Biochemist: The target is VapC45 PIN like domain-containing protein: MSSPRNTASAKRKSKRSAERNSSAQKSSPPPEFLLDRCLGKGVAIGLAELGWIIHRITDHFPNDAQAITDEEWIDYGLCHGWIPLCKDSRIKSRPAERRPLVDHDAPLFYLDNQQLVITEMIARFHSAQAAIYRAIRRGGAAAYAVGPVGQRLRKTWP

The starting binder is a nanobody, numbered sequentially along its chain: EVQLVESGGGLVQTGDSLRLSCAASGSTSNILQVAWFRQAPGKQRELVARVNQWGGERYADFAKVRFTISRDTAKQTVYLQMSSLRPEDTAVYYCAVLIGPKRYWGQGTQVTVSS

The predicted pose of the binder on its target:
Amino acid sequence: MSSPRNTASAKRKSKRSAERNSSAQKSSPPPEFLLDRCLGKGVAIGLAELGWIIHRITDHFPNDAQAITDEEWIDYGLCHGWIPLCKDSRIKSRPAERRPLVDHDAPLFYLDNQQLVITEMIARFHSAQAAIYRAIRRGGAAAYAVGPVGQRLRKTWP
Amino acid sequence: EVQLVESGGGLVQTGDSLRLSCAASGSTSNILQVAWFRQAPGKQRELVARVNQWGGERYADFAKVRFTISRDTAKQTVYLQMSSLRPEDTAVYYCAVLIGPKRYWGQGTQVTVSS
């Protein structure tokens, strides 16, 4: 179909982006995520109901999930192409937890408040979904804090 | 085990275009990133371009305008389209893939750009 029949401004923006990315974007799979144990089942269900593709570490490390380190489950997920979502991140002070991100050239996203109720955790992640997806597409080892609804993602490492 | 074979290199003149290809075979599931690097005589190997599994592209500054990386997952092939070639682009070009924490390399293909 021709772009000229639809001269809306939104169509032009979409066309320019598509032309730049056409060779790389045609069959990109949607991002999938591996959730930290501390986010809990309620967050996983809520995000999945909103269309996120969610995996939980408790489904992959049953009796050992309590003993597994952040480095281990993050590496496991990234080997499957699953991006880590965390309730908090000790990555700022623990270089070993950064290694899977560097090795896989991939980002991690975490909540910067540990006192949130389930509905607020879901709201923060989902409100930031577009920015999270853009950061994933950009790639690169990094940690991003997901703040209150309406705030932009903050890269907190490096 | 994954094997990478580059092709498409050769001698060209300044201003020409050239398309490099990289065929991947063997255990190609879970490729997280595909990339092209180059190494000129006496210089360190440097990134030219990469694309991650979500389609995000990254280019070195010298490549941002003139080169395009692409991937055909059905053919297990990675391409580097190079245009407006210059003598300083003369190098061995290497295909690379990232699978988990390991990067795998092809043997390289020579590109020579004459004045």
């Amino acid at each position: 179909m021709s772009s000229p029949r639809n001269t809306a401004s939104a169509k032009r923006k979409s066309k320019r982006s598509a032309e730049r990315n056409s060779s790389a974007q045609k069959s990109s799979p949607p991002p999938e995520f591996l959730l930290d144990r501390c986010l809990g089942k309620g967050v996983a269900i809520g995000l999945a109901e909103l269309g996120w593709i969610i995996h939980r570490i408790t489904d992959h490390f049953p009796n050992d999930a309590q003993a597994i380190t952040d480095e281990e489950w993050i590496d496991y997920g990234l080997c499957h192409g699953w991006i880590p979502l965390c309730k908090d991140s000790r990555i700022k002070s623990r270089p070993a937890e950064r290694r899977p991100l560097v090795d896989h050239d991939a980002p991690l996203f975490y909540l910067d408040n540990q006192q949130l109720v389930i509905t607020e955790m879901i709201a923060r992640f989902h409100s930031a979904q577009a920015a999270i997806y853009r950061a994933i597409r950009r790639g690169g080892a990094a940690a991003y804090a997901v703040g209150p609804v309406g705030q932009r993602l903050r890269k907190t490492w490096p | 085990e994954v094997q990478l074979v580059e092709s498409g290199g050769g001698l060209v003149q300044t201003g020409d275009s050239l398309r490099l290809s990289c065929a991947a075979s063997g255990s190609t599931s879970n490729i997280l990133q595909v990339a092209w690097f180059r190494q000129a005589p006496g210089k360190q190997r440097e990134l030219v371009a990469r694309v991650n599994q979500w389609g995000g592209e990254r280019y070195a500054d010298f490549a941002k305008v003139r080169f395009t990386i692409s991937r055909d997952t059905a053919k297990q092939t990675v391409y580097l389209q190079m245009s407006s070639l210059r003598p300083e682009d003369t190098a061995v070009y290497y295909c690379a893939v990232l699978i988990g924490p390991k990067r795998y390399w092809g043997q390289g293909t020579q590109v020579t750009v004459s004045s």

Structural biologist: Every structure and every effect on binding here is a computed prediction, not a measurement.

Biochemist: What do N52→W and G55→M, together in the binder's CDR2, do to binding?

Structural biologist: The starting design, our reference, has no reliable placement on the target, so neither old residue has contacts to assign. The pair weakens predicted binding. The mutant cannot be placed either, which leaves the loss unexplained.

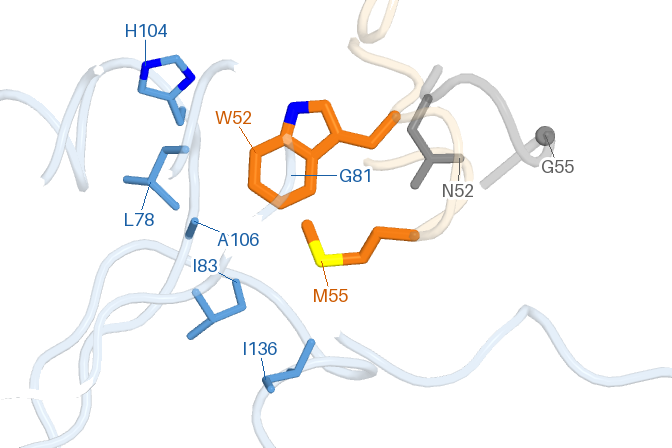
N52→W and G55→M, with the old binder overlaid on the new pose, old side chains in gray, new ones in orange and target residues, including G81, I83 and H104, in blue. Dashes in these pictures mark polar contacts in a single prediction; the text goes by what most predictions agree on, which may be fewer bonds.

Biochemist: True or false: Y59→K, also in CDR2, makes the nanobody a weaker binder.

Structural biologist: False; predicted binding barely shifts. Trading the aromatic ring for a positive charge leaves the pose uncertain, and Y59 stays.

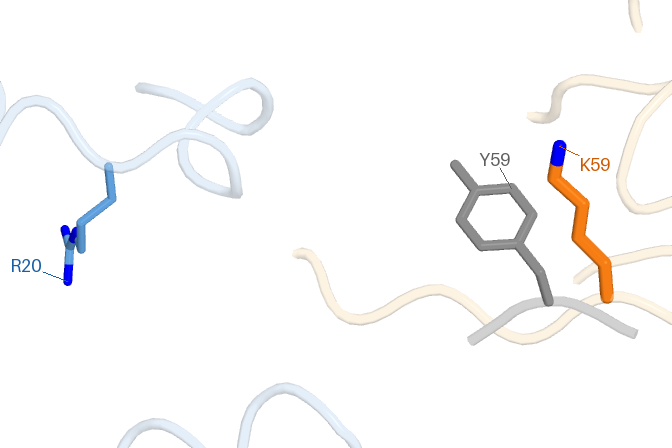
Y59→K, shown with target R20.

Biochemist: My colleague thinks the CDR2 mutant G56→F binds more poorly than the reference. Is that so?

Structural biologist: Yes, the prediction agrees. With no dependable pose before or after, contacts cannot tell us why.

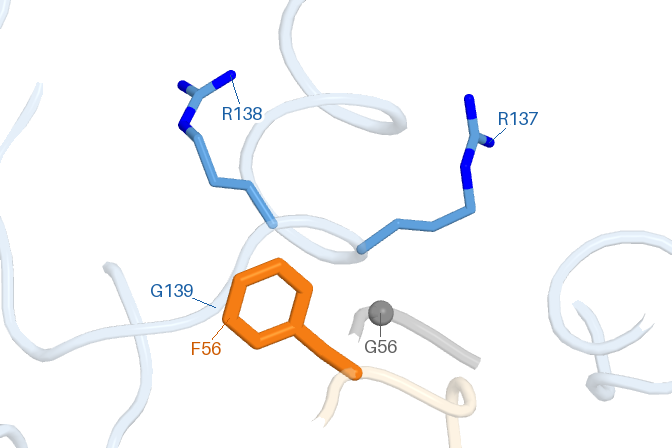
G56→F, shown with target R137, R138 and G139.

Biochemist: Does P101→G in CDR3 bring about stronger binding?

Structural biologist: Yes, far stronger binding is predicted, and this mutant becomes the reference. A credible pose appears, with G101 brushing target D103 and H104. Such light contact suggests that the benefit lies in the backbone: glycine may allow a loop shape that proline's ring forbids.

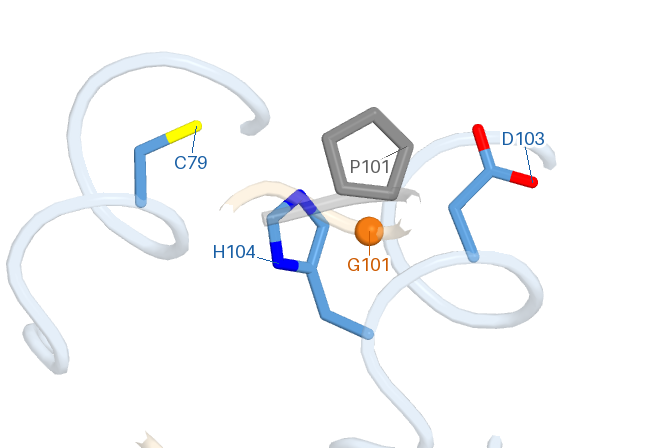
P101→G, shown with target C79, D103 and H104.

Biochemist: Next to that glycine, binder G100 grazes target C79 and H104. What does combining G100→R with G101→S do?

Structural biologist: It weakens modelled binding, so both glycines stay. R100 rests against target C79 and hydrogen-bonds through its backbone to H104, while S101 lies against target D103. Those closer contacts may not repay the loss of backbone freedom, though I cannot separate the two mutations.

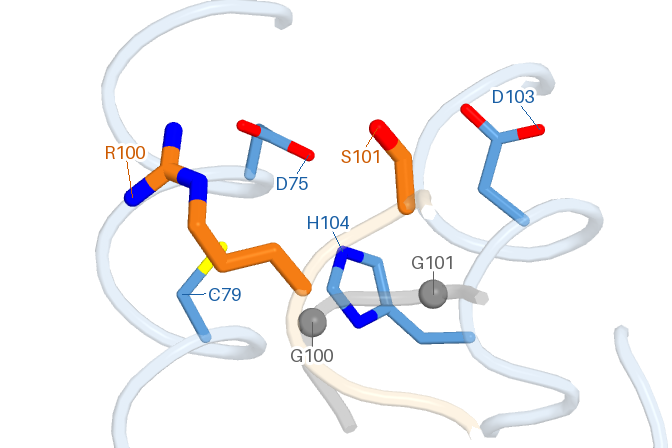
G100→R and G101→S, shown with target D75, C79, D103 and H104.

Biochemist: In CDR2, R58 lightly touches target R138 and G139, and in CDR3, G101 still skims D103 and H104. True or false: R58→N with G101→S makes a weaker binder.

Structural biologist: True, it is predicted to be weaker. The pose moves, leaving N58 just touching target D105 and G140, and S101 just touching C79 and H104. Binder Q33 gains a hydrogen bond to the backbone of H104, while binder R50 and W54 settle against D105 and G81, respectively. However, binder R50 and N52 lose their hydrogen bonds to the target backbone at R138 and R137. Those losses may outweigh the gains, and either mutation could be responsible.

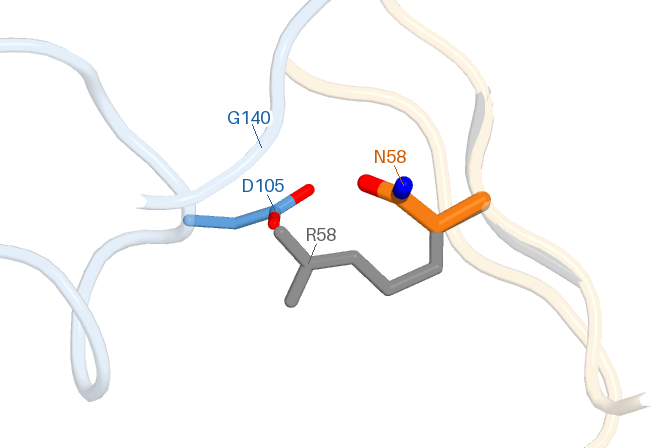
R58→N, shown with target D105 and G140, with the old binder overlaid on the new pose.

Biochemist: Q33 in CDR1 hydrogen-bonds to target D105. Is it true, as my colleague suspects, that Q33→L binds more poorly?

Structural biologist: Yes, far more poorly in the prediction, and the binder no longer has a trustworthy pose. Leucine is similar in size to glutamine, but its side chain cannot donate a hydrogen bond. The carboxylate of D105 probably needs a polar partner here.

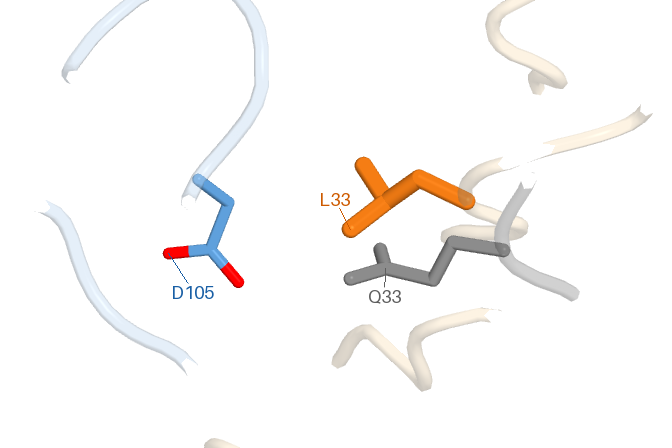
Q33→L, shown with target D105.

Biochemist: Its CDR1 neighbor L32 sits against target C79 and G81. Does L32→G give stronger binding than the reference?

Structural biologist: Yes, the computed gain is large, and G32 joins G101 in the new reference. Glycine makes no lasting contact with the target, so new contacts do not explain it. Perhaps leucine fits awkwardly, and removing it lets the surrounding loops seat better.

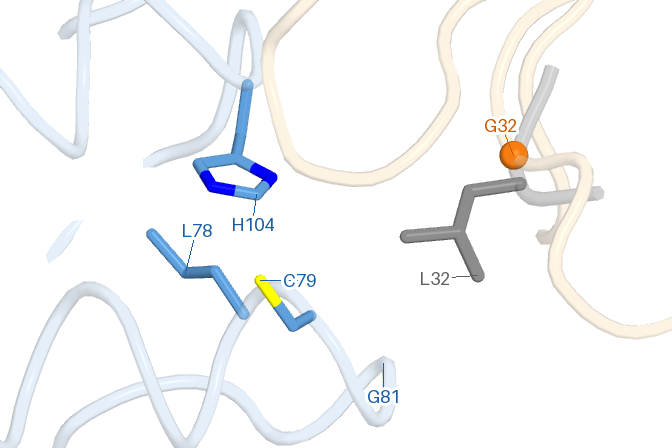
L32→G, shown with target L78, C79, G81 and H104.

Biochemist: Back in CDR3, G100 still only grazes target C79 and H104. What does G100→E do on its own?

Structural biologist: It greatly weakens predicted binding, although glutamate now leans on C79. The loop may need glycine's flexibility, and a negative charge may also be unwelcome on a target surface that includes D103 and D105.

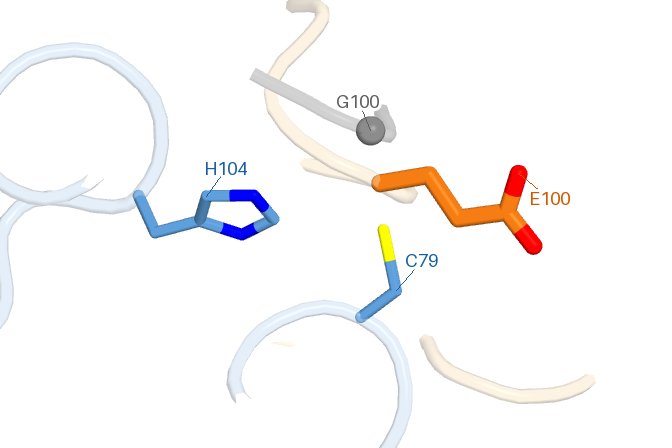
G100→E, shown with target C79 and H104.

Biochemist: W54 in CDR2 nestles against target P31, I83, I136 and R137, and its backbone hydrogen-bonds to S28. True or false: W54→Y weakens binding.

Structural biologist: True, weaker binding is expected, so tryptophan stays. Tyrosine still meets P31, I136 and R137, and its backbone bonds to R137, but the I83 contact and the S28 bond are gone. The larger indole probably covers this mostly hydrophobic patch more fully.

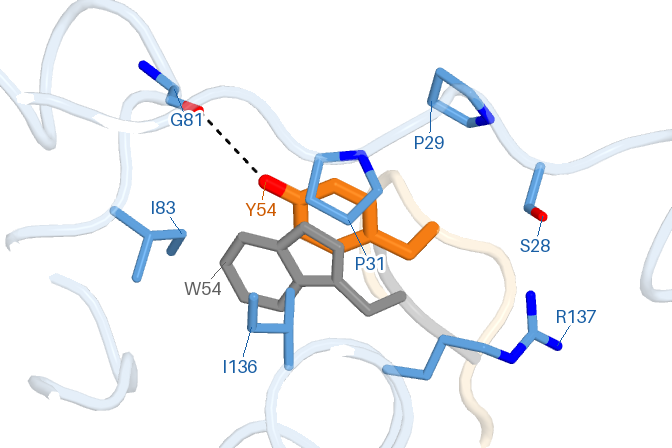
W54→Y, shown with target residues including S28, P31, I83, I136 and R137.

Biochemist: Binder G101 makes only glancing contact with target D103 and H104. My colleague expects G101→R to bind more poorly. What is your opinion?

Structural biologist: The prediction supports your colleague, by a wide margin. Arginine lies against target D75 and forms a salt bridge with it, but the binder repositions. Its R50 gains packing against D105, its W54 meets A106, and its G56 makes a backbone-to-backbone hydrogen bond with R137. Meanwhile, W54 comes away from R137, and R50 and N52 again lose their bonds to the target backbone. The salt bridge apparently cannot make up for disturbing that arrangement.

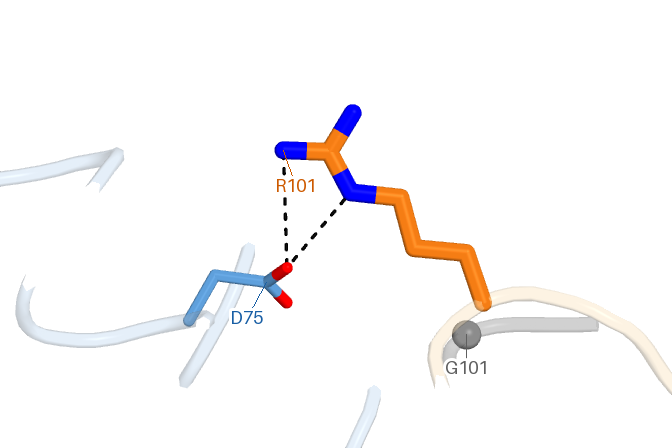
G101→R, shown with target D75, with the old binder overlaid on the new pose.

Biochemist: Q53 in CDR2 brushes target S28, P29 and G81, much as G100 brushes C79 and H104. Does Q53→I with G100→Y strengthen binding?

Structural biologist: No, modelled binding weakens sharply, and no reliable pose remains. That fits a preference for glycine at position 100, but the isoleucine could also contribute.

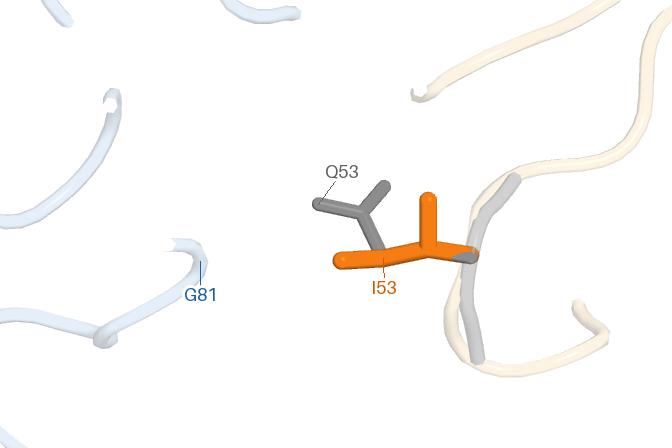
Q53→I, shown with target G81.

Biochemist: Neither N30 nor G32 in CDR1 touches the target consistently. What do N30→G and G32→H do together?

Structural biologist: They strengthen predicted binding, and both enter the reference. G30 still has no steady partner, but H32 hydrogen-bonds to the backbone of target L78 and rests against C79 and H80. Position 32 can therefore hold a sizable side chain, so leucine's trouble may be its shape or lack of polarity. Histidine offers a plausible explanation for the gain, though its share cannot be separated from that of G30.

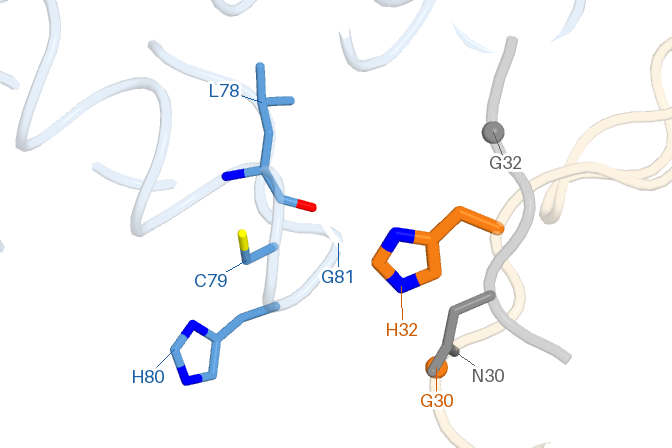
G32→H and N30→G, shown with target L78, C79, H80 and G81.

Biochemist: Binder R58 now hydrogen-bonds to the backbone of target G139, while G101 still skims D103 and H104. True or false: R58→P with G101→Y makes a weaker binder.

Structural biologist: True, it is predicted to be much weaker, with no dependable placement. Proline cannot supply arginine's hydrogen bond, and tyrosine adds bulk where glycine has fared best. Either could do the damage.

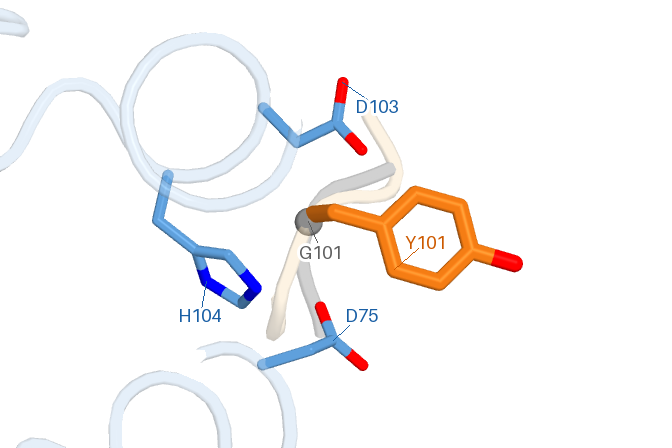
G101→Y, shown with target D75, D103 and H104, with the mutant overlaid on the earlier design's pose.

Biochemist: Binder Q33 hydrogen-bonds to target D105, and binder N52 to the backbone of R137. Does Q33→R with N52→Y bind more poorly, as my colleague believes?

Structural biologist: Yes, computed binding falls steeply and the pose becomes uncertain. Arginine might seem a natural partner for aspartate, but it is longer than glutamine, and tyrosine is much bulkier than asparagine. The pair probably spoils the spacing of those hydrogen bonds, though neither can be blamed alone.

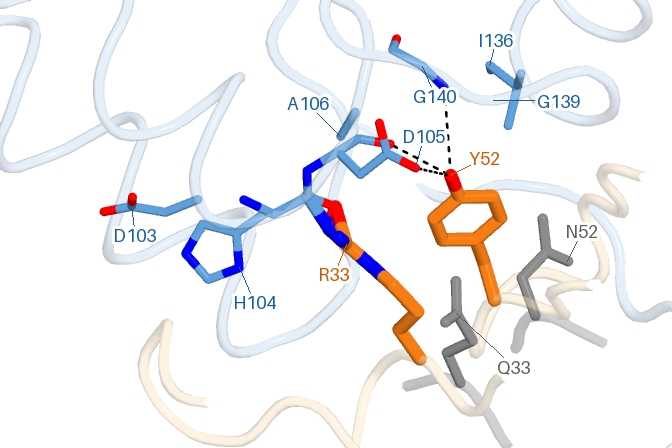
N52→Y and Q33→R, shown with target residues including H104, D105, I136 and G139.

Biochemist: Which design comes out best overall?

Structural biologist: The one carrying N30→G, L32→H and P101→G. It has a confidently modelled interface and is predicted to bind far better than the start. Its sequence is: EVQLVESGGGLVQTGDSLRLSCAASGSTSGIHQVAWFRQAPGKQRELVARVNQWGGERYADFAKVRFTISRDTAKQTVYLQMSSLRPEDTAVYYCAVLIGGKRYWGQGTQVTVSS

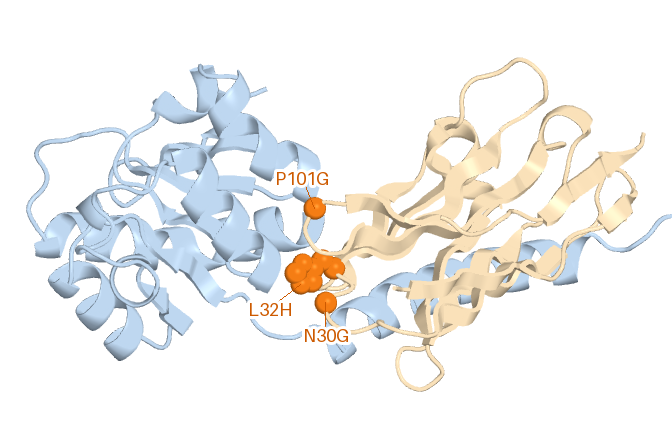
The whole final complex, with the target in pale blue, the binder in pale orange and side chains that differ from the start as orange spheres.

Biochemist: So what does this target want from a binder?

Structural biologist: The predictions favor a large aromatic at binder position 54, tryptophan over tyrosine, against target P31, I83, I136 and R137. They also favor well-placed polar side chains: binder Q33 hydrogen-bonds to target D105, and binder R50 forms a salt bridge with it. Much of the recognition involves the target's backbone, where binder H32, N52, R50 and R58 bond to L78, R137, R138 and G139, respectively. Binder L98 adds hydrophobic packing against target H104, although neither it nor R50 is tested by mutation.

In CDR3, the predictions favor glycine at both 100 and 101, probably for flexibility and clearance. They argue against leucine at 32 or 33, glutamate at 100, and proline or arginine at 101. They also disfavor new contacts, even a salt bridge, that come at the cost of CDR2's hydrogen bonds to the target backbone.